A binder for this site on a bacterial Rrf2 family transcriptional regulator faced a mixed chemical problem. Aromatic and aliphatic side chains lay among lysines, histidines and an arginine, so covering the nonpolar surface also meant accommodating polar groups that are costly to remove from water.

The target sequence was: MLVPPKKGQYALRAVYELAKRSGQGPTKISAIATAQAIPHRFLEVILHQLKGSGLVQSKRGFYGGYVLAKSPQEITVGDVLRYVHKDPPLTECVACISQQSCPFAGNCAFSVMWQKVKTAAFDIYDSTTLQDLLDDHMSAGMLNPVPVA

The starting design, a minibinder of 92 residues, was: GESAIEIIVRFIREVFDEDDEEEYEEMLENDDFDALMDLLLRKFKEAQDSGETSEFWRNFGDELFEAFDELDKMSKEEQRRFLKELRDALEQ

Modelled complex:
Amino acid sequence: MLVPPKKGQYALRAVYELAKRSGQGPTKISAIATAQAIPHRFLEVILHQLKGSGLVQSKRGFYGGYVLAKSPQEITVGDVLRYVHKDPPLTECVACISQQSCPFAGNCAFSVMWQKVKTAAFDIYDSTTLQDLLDDHMSAGMLNPVPVA
Amino acid sequence: GESAIEIIVRFIREVFDEDDEEEYEEMLENDDFDALMDLLLRKFKEAQDSGETSEFWRNFGDELFEAFDELDKMSKEEQRRFLKELRDALEQ
Repeated sequence: MLVPPKKGQYALRAVYELAKRSGQGPTKISAIATAQAIPHRFLEVILHQLKGSGLVQSKRGFYGGYVLAKSPQEITVGDVLRYVHKDPPLTECVACISQQSCPFAGNCAFSVMWQKVKTAAFDIYDSTTLQDLLDDHMSAGMLNPVPVA
Repeated sequence: GESAIEIIVRFIREVFDEDDEEEYEEMLENDDFDALMDLLLRKFKEAQDSGETSEFWRNFGDELFEAFDELDKMSKEEQRRFLKELRDALEQ
């Protein structure tokens, strides 16, 4: 999978915002939604799932909200994506035109190539921490990227 | 591929029970798109909490979330058309 489904993308935005605020106390769900342009009701579902993963914790009370359960240096993009897409796991042939009904039962001429593509993608995801995303964004912001209209 | 309406109908028929039917029928009668959207997402969250492991549900979850995102981007006119089509489809 070169680009994750939307649920995974929203989950990455959510944990990125929590990483950005790491050490600043809990973050309200509305603040996460506004900062990362995530529809509030989708974010409720996503944060609920992420809380079950142990990657995120909720804190109760007036000053409550969400925090990362681990340092941004300890959480990879791959950790997040595997959890939100755990059923089914991101396995071989997921991007195939046959989708879930492979006429070759996995014995097609392309399966090894597709597996290599998936492995290369997860090599990147598993070597990219939330802290790396923060550091990369700071570098990209200093280059003043041009908005696409 | 399956359209958003086809995916949502399939979700309702596979996941919602008779008690749920009373709930969404009221929302459809009142053209309450936001309430329906909240209900759909609540049922999705409940299915994930139960640890649903059927092959159907495992293959369906990402497609369903993509359909939710399409619904969330609809104009008010598109929302009304969707609710009418959904009501008609569920009455079969």

All structures and effects on binding described here were computed, and should be read as plausible estimates rather than measurements. Each mutant was compared with the parent sequence, the best design at that point. The starting binder met the target through its third and fourth helices.

## Mutant 1: F44M

Binder Phe44, in helix 3, rested against target Lys7 and Val45. In this binder, F44M was predicted to reduce binding. The mutant could not be placed reliably on the target, leaving its contacts unknown, but a flexible methionine may have filled the space less well than the ring.

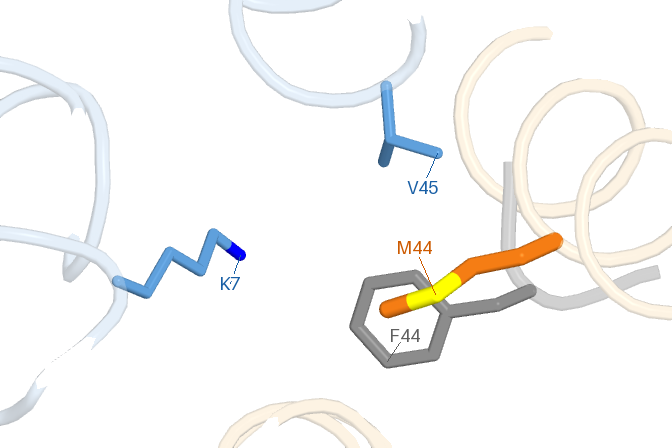
F44M is shown with the old side chain in gray, the new one in orange, and target Lys7 and Val45 in blue. Throughout, dashed lines are the polar contacts of just the one model drawn; only those that persist from model to model count as bonds in the text.

## Mutant 2: M37Y/D69E

Binder Met37, in helix 3, touched target Arg41 and Phe42. Asp69, in helix 4, lay against target Phe42, formed a salt bridge with Lys6 and hydrogen-bonded to Tyr10. Predicted affinity for M37Y/D69E was compromised, and no dependable complex emerged. Either larger side chain could have crowded target Phe42.

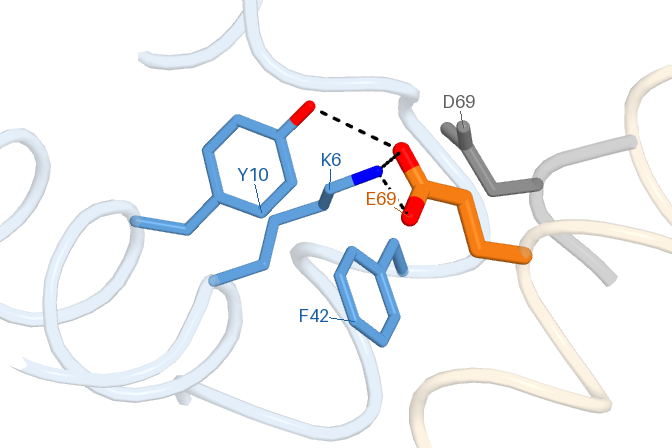
D69E is shown with target Lys6, Tyr10 and Phe42.

## Mutant 3: L41A/K73L

Binder Leu41, in helix 3, contacted target Arg41, Phe42 and Val45, while Lys73 in helix 4 sat near the like charge of target Lys6. The L41A/K73L change decreased the computed affinity and left the binding geometry uncertain. Lost leucine packing may have outweighed any relief of repulsion, although the mutations were not separated.

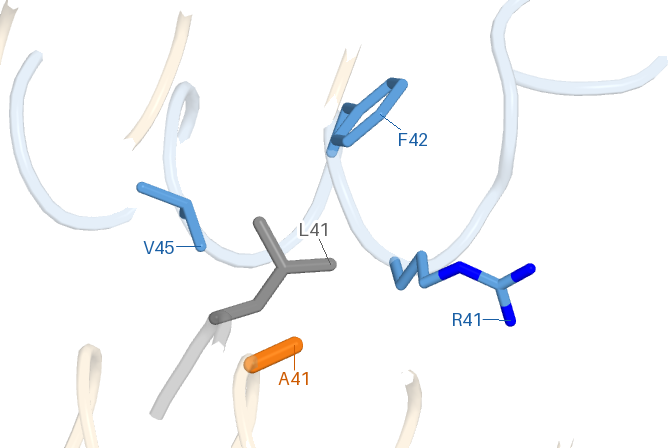
L41A is shown with target Arg41, Phe42 and Val45.

## Mutant 4: D38F

Binder Asp38, in helix 3, formed a salt bridge with target Arg41. The D38F variant was predicted to bind the target worse. Its placement was unresolved, but exchanging a carboxylate for a bulky ring presumably deprived the arginine of a useful partner.

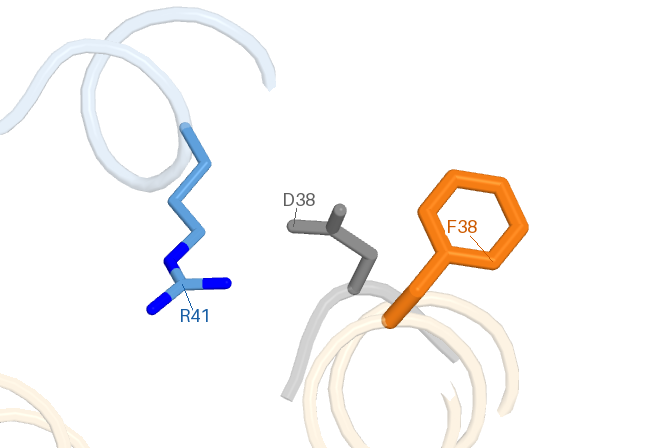
D38F is shown with target Arg41.

## Mutant 5: D34E/E66M

Binder Asp34, in helix 3, paired with target Arg41. Glu66, in helix 4, held target Lys6 through packing, a salt bridge and a hydrogen bond to its backbone. With D34E/E66M, modelled binding worsened, and no trustworthy arrangement was found. Either the longer acid at position 34 or the loss of polar bonding at 66 could have been responsible.

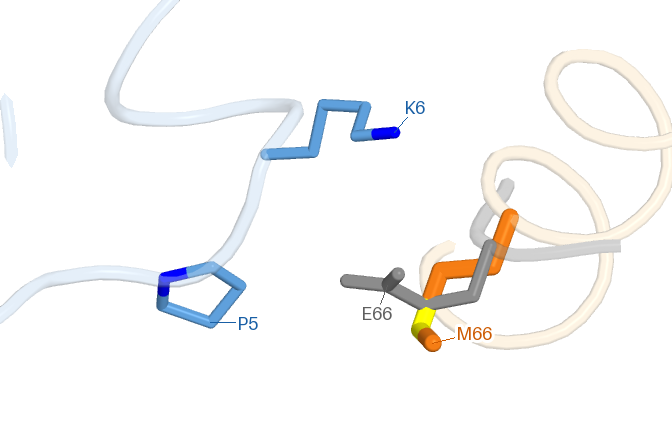
E66M is shown with target Pro5 and Lys6.

## Mutant 6: R58W/F65M

In helix 4, binder Arg58 lay against target Asp87 and Pro88, and Phe65 nestled among target Lys6, Lys7, Tyr10, Phe42 and Ile46. R58W/F65M reduced predicted binding, and new contacts could not be assigned. Removal of the central ring was a plausible cause, though the tryptophan may also have interfered.

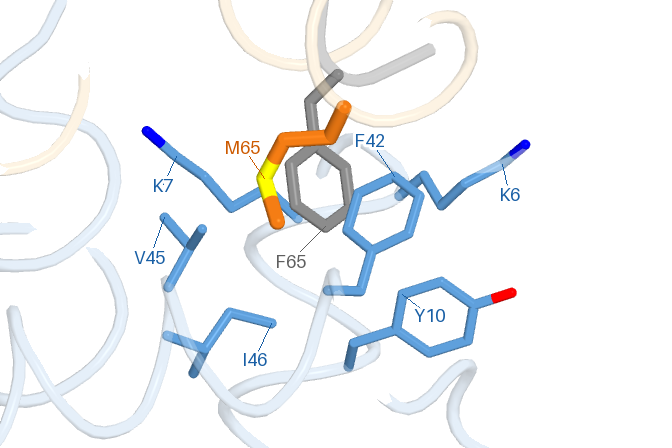
F65M is shown with target Lys6, Lys7, Tyr10, Phe42, Val45 and Ile46.

## Mutant 7: F65M/D69N

Binder Phe65 and Asp69, a helical turn apart, both contacted target Lys6, Tyr10 and Phe42. Expected affinity for F65M/D69N was compromised, with no well-defined complex. The pair removed a ring and a charge from the same patch, and either loss may have mattered.

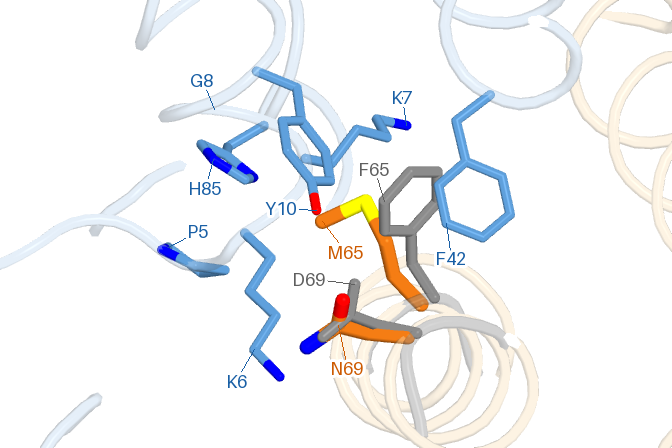
F65M/D69N is laid onto the earlier design's pose, with target residues including Lys6, Lys7, Tyr10 and Phe42.

## Mutant 8: M37I/L41A

Binder Met37 and Leu41 together covered target Arg41 and Phe42, with the leucine also reaching Val45. The M37I/L41A change decreased the modelled affinity, and the binder's position became uncertain. Both mutants containing L41A had thus fared worse, suggesting, without isolating the effect, that alanine was too small here.

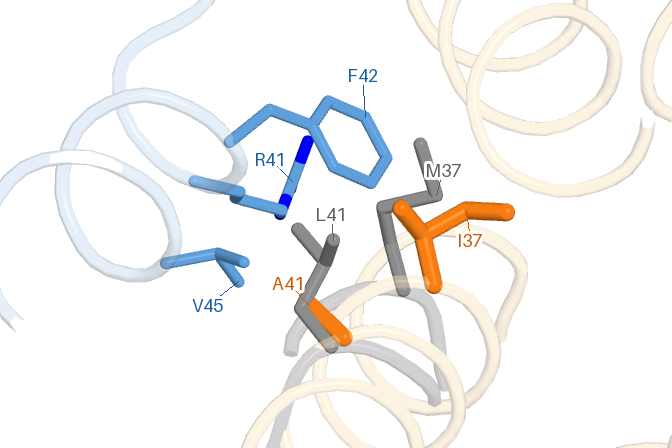
M37I/L41A is shown with target Arg41, Phe42 and Val45.

## Mutant 9: F44W/F65Q

Binder Phe44 and Phe65 both touched target Lys7 and nearby nonpolar side chains. The F44W/F65Q variant was expected to bind worse. No reliable structure explained this, but tryptophan may have been too large, or glutamine too polar beside target Phe42 and Ile46.

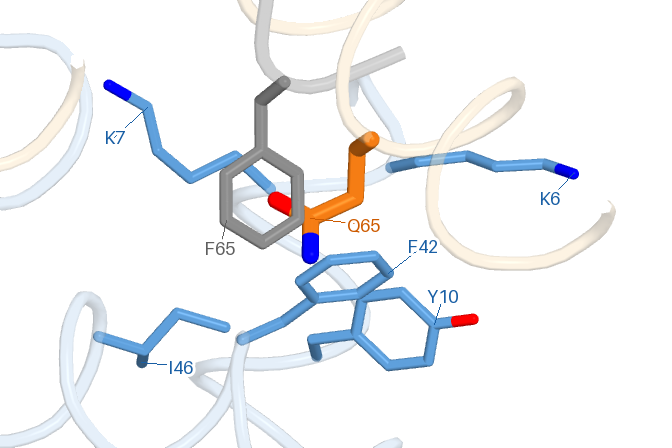
F65Q is shown with target Lys6, Lys7, Tyr10, Phe42 and Ile46.

## Mutant 10: Q48E/E63R

Binder Gln48, in helix 3, only grazed target Lys7, Val45 and Gln49, and Glu63 in helix 4 scarcely reached target Gln99. With Q48E/E63R, predicted binding improved greatly, and this mutant replaced the starting design as the parent sequence.

Glu48 formed a salt bridge with target Lys7, and binder Asp62 gained packing against target His85, while Arg63 remained in marginal contact with Gln99. The new ion pair offered the simplest explanation, since it supplied a countercharge beside the nonpolar patch, but the gain could be assigned only to the two mutations together.

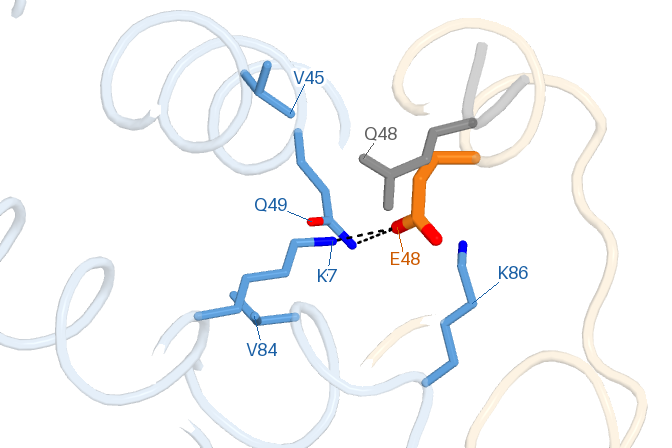
Q48E is shown with target Lys7, Val45, Gln49, Val84 and Lys86.

## Mutant 11: D69N

Binder Asp69 still paired with target Lys6, hydrogen-bonded to Tyr10 and touched Phe42. In this binder, D69N reduced computed binding and was not retained. Asparagine preserved the packing and hydrogen bond but not the salt bridge, and binder Asp72 lost its pairing with target Arg41. The amide may have paid the cost of shedding water without a compensating charge attraction.

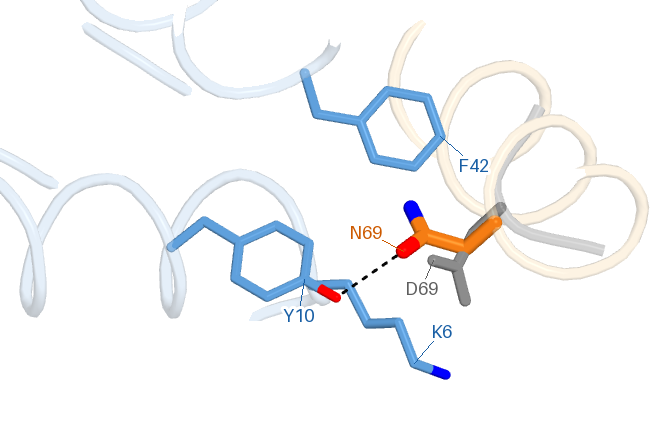
D69N is shown with target Lys6, Tyr10 and Phe42.

## Mutant 12: D69V

The same aspartate, facing target Lys6, Tyr10 and Phe42, was next replaced by valine. Predicted affinity for D69V was improved, and the mutation entered the parent sequence.

Val69 lay against target Lys6 and Phe42 without the former polar bonds. Binder Asp72 again lost its salt bridge, and binder Lys73 no longer sat close to target Lys6. Because asparagine also removed the charge yet fared worse, the benefit probably came from nonpolar character. Valine could cover the ring and the lysine's hydrocarbon stem without burying a polar group of its own.

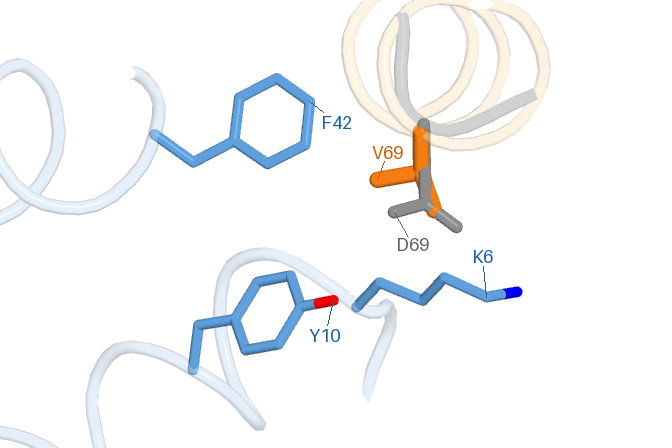
D69V is shown with target Lys6, Tyr10 and Phe42.

## Mutant 13: K45M

Binder Lys45, in helix 3, leaned on target His48. The K45M change did not appreciably alter the expected affinity and was not kept. Methionine touched target Val45 as well as His48, and binder Asp72 regained its salt bridge with target Arg41. These added contacts apparently brought little net benefit.

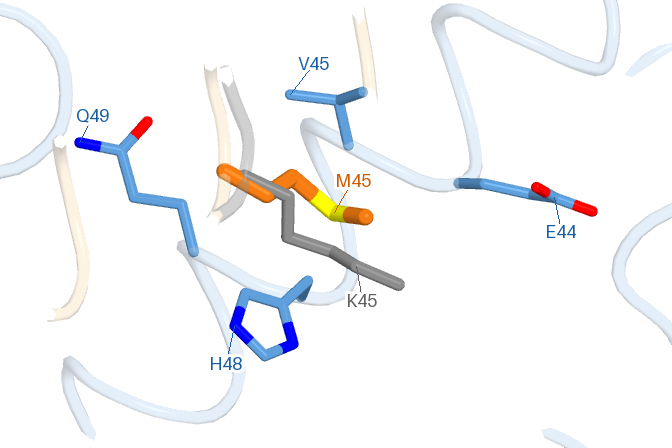
K45M is shown with target Glu44, Val45, His48 and Gln49.

## Mutant 14: I7K/E66D

Binder Ile7, in helix 1, had no consistent target contact, whereas Glu66 engaged both the charge and backbone of target Lys6. The I7K/E66D variant was predicted to bind better and became the parent sequence.

The binder's new lysine made no lasting contact. Asp66 kept the packing and backbone hydrogen bond, while binder Glu70 took over the salt bridge to target Lys6. Binder Val69 reached target Tyr10 and Asp72 paired with target Arg41, although Phe44 lost contact with target Lys7 and Phe65 with target Tyr10. The shorter acid may have let helix 4 settle differently, but an indirect contribution from I7K could not be excluded.

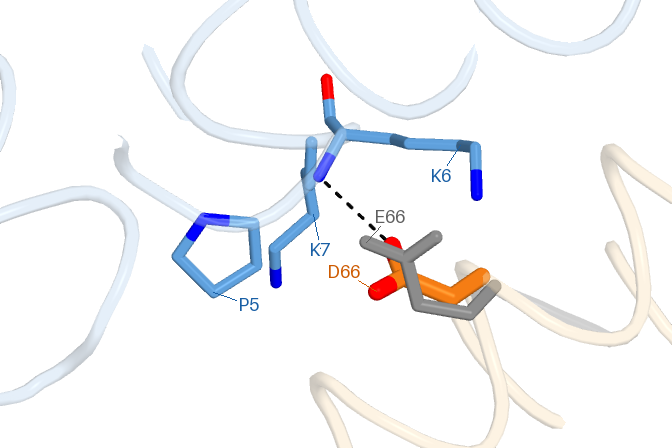
E66D is shown with target Pro5, Lys6 and Lys7.

## Mutant 15: R58I/N59W

In helix 4, binder Arg58 now rested on target Lys86, and Asn59 brushed target Gln100. With R58I/N59W, modelled binding held roughly steady, and the parent sequence stood. Ile58 contacted target Lys86 and Pro88, and Trp59 contacted target Val94 and Gln100. Extra packing in this outlying region seemed to be worth little.

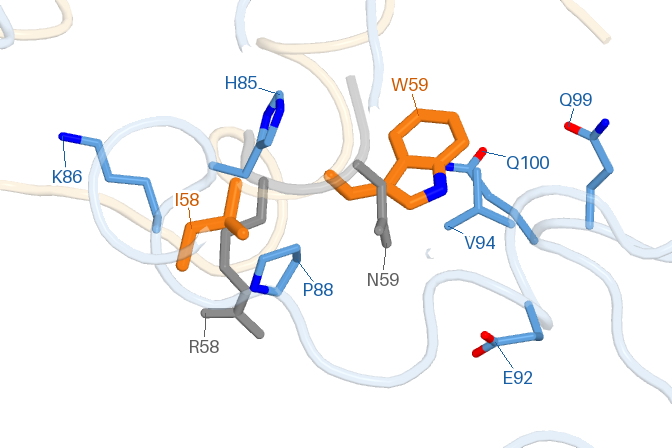
R58I/N59W is shown with target residues including Lys86, Pro88, Val94 and Gln100.

## Mutant 16: K43M

Binder Lys43, in helix 3, made no persistent contact with the target. K43M sharply reduced predicted binding and was discarded. Methionine made no such contact either, so the interface did not explain the result. The lysine may instead have supported the binder's own fold or charge balance.

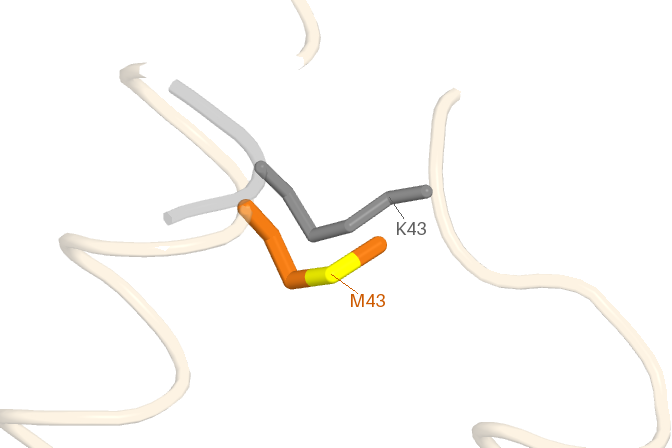
K43M is shown with no target residue near enough to be drawn.

## Mutant 17: R58I/G61N

Binder Arg58 touched target Lys86, while Gly61, also in helix 4, had no regular target partner. Computed affinity for R58I/G61N was essentially unaltered, and neither mutation was kept.

Ile58 only skimmed target Lys86 and Asp87. Target Lys7 gained a hydrogen bond with binder Asn61, a salt bridge with Asp62 and packing from Phe44. Target Lys6 gained contact with binder Phe65 but lost its pairing with Glu70. These gains and losses may have cancelled.

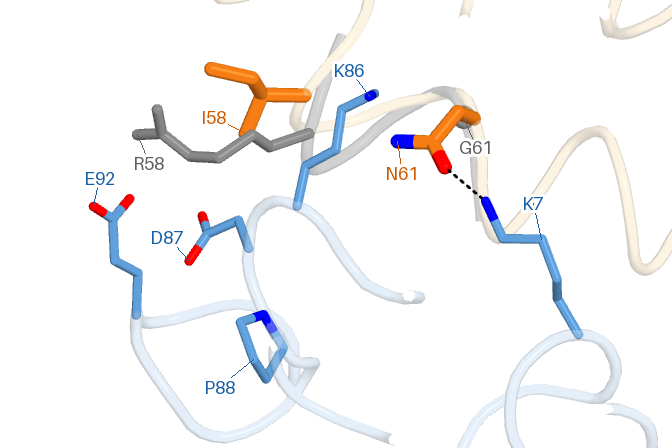
R58I/G61N is shown with target Lys7, Lys86, Asp87, Pro88 and Glu92.

## Mutant 18: E52P/N59W

Binder Glu52 lay in a loop without sustained target contact, and Asn59 lightly touched target Gln100. The E52P/N59W change left predicted affinity about the same and was not adopted. Pro52 just reached target Lys86, and Trp59 lay against target Pro89 and Gln99. The tryptophan's partners differed from those in mutant 15, suggesting that it had no defined pocket.

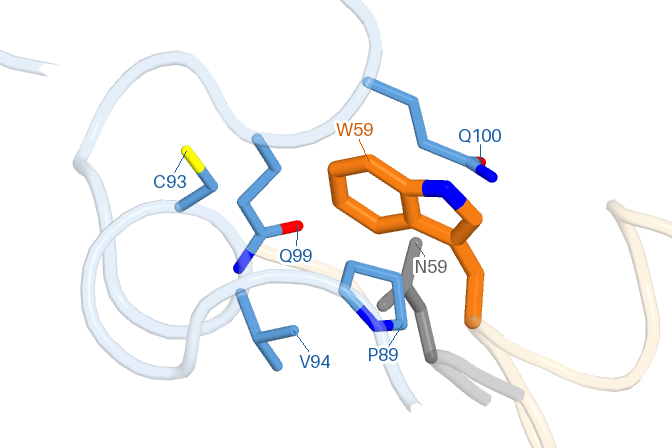
N59W is shown with target Pro89, Cys93, Val94, Gln99 and Gln100.

## The final design and the preferences of the site

The best design overall was mutant 14: GESAIEKIVRFIREVFDEDDEEEYEEMLENDDFDALMDLLLRKFKEAEDSGETSEFWRNFGDRLFDAFVELDKMSKEEQRRFLKELRDALEQ

It carried I7K/Q48E/E63R/E66D/D69V and was predicted to bind far better than the starting design. Its interface was modelled with confidence and included a hydrogen bond from binder Arg63 to target Gln100.

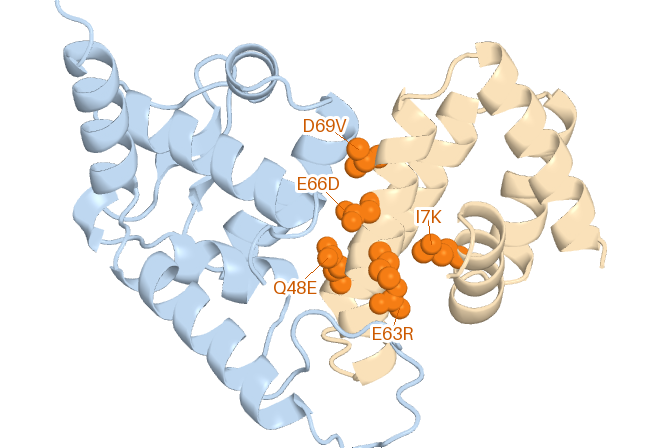
The final complex is shown with the target in pale blue, the binder in pale orange, and side chains differing from the start as orange spheres.

The predictions favored a nonpolar center over target Phe42, Val45 and Ile46, supplied by binder Leu41, Phe44, Phe65 and Phe68, with Met37 alongside on target Arg41. At binder position 69, they preferred valine to aspartate, and aspartate to asparagine. Around this center they favored acidic side chains: Asp34, Asp38 and Asp72 for target Arg41, Glu48 for target Lys7, and Asp66 and Glu70 for the backbone and charge of target Lys6. Binder Asp49 and Asp62 hydrogen-bonded to target His48 and His85, respectively. Many of these assignments rested on modelled contacts or paired mutations alone.

Single mutations argued against methionine at binder positions 43 and 44 and phenylalanine at 38. Paired mutations cautioned, less directly, against shrinking Leu41 or replacing Phe65, and showed no predicted benefit from hydrophobic residues at 58 and 59. Overall, the predictions favored a closely fitted hydrophobic center bordered by carboxylates placed to meet the target's basic side chains.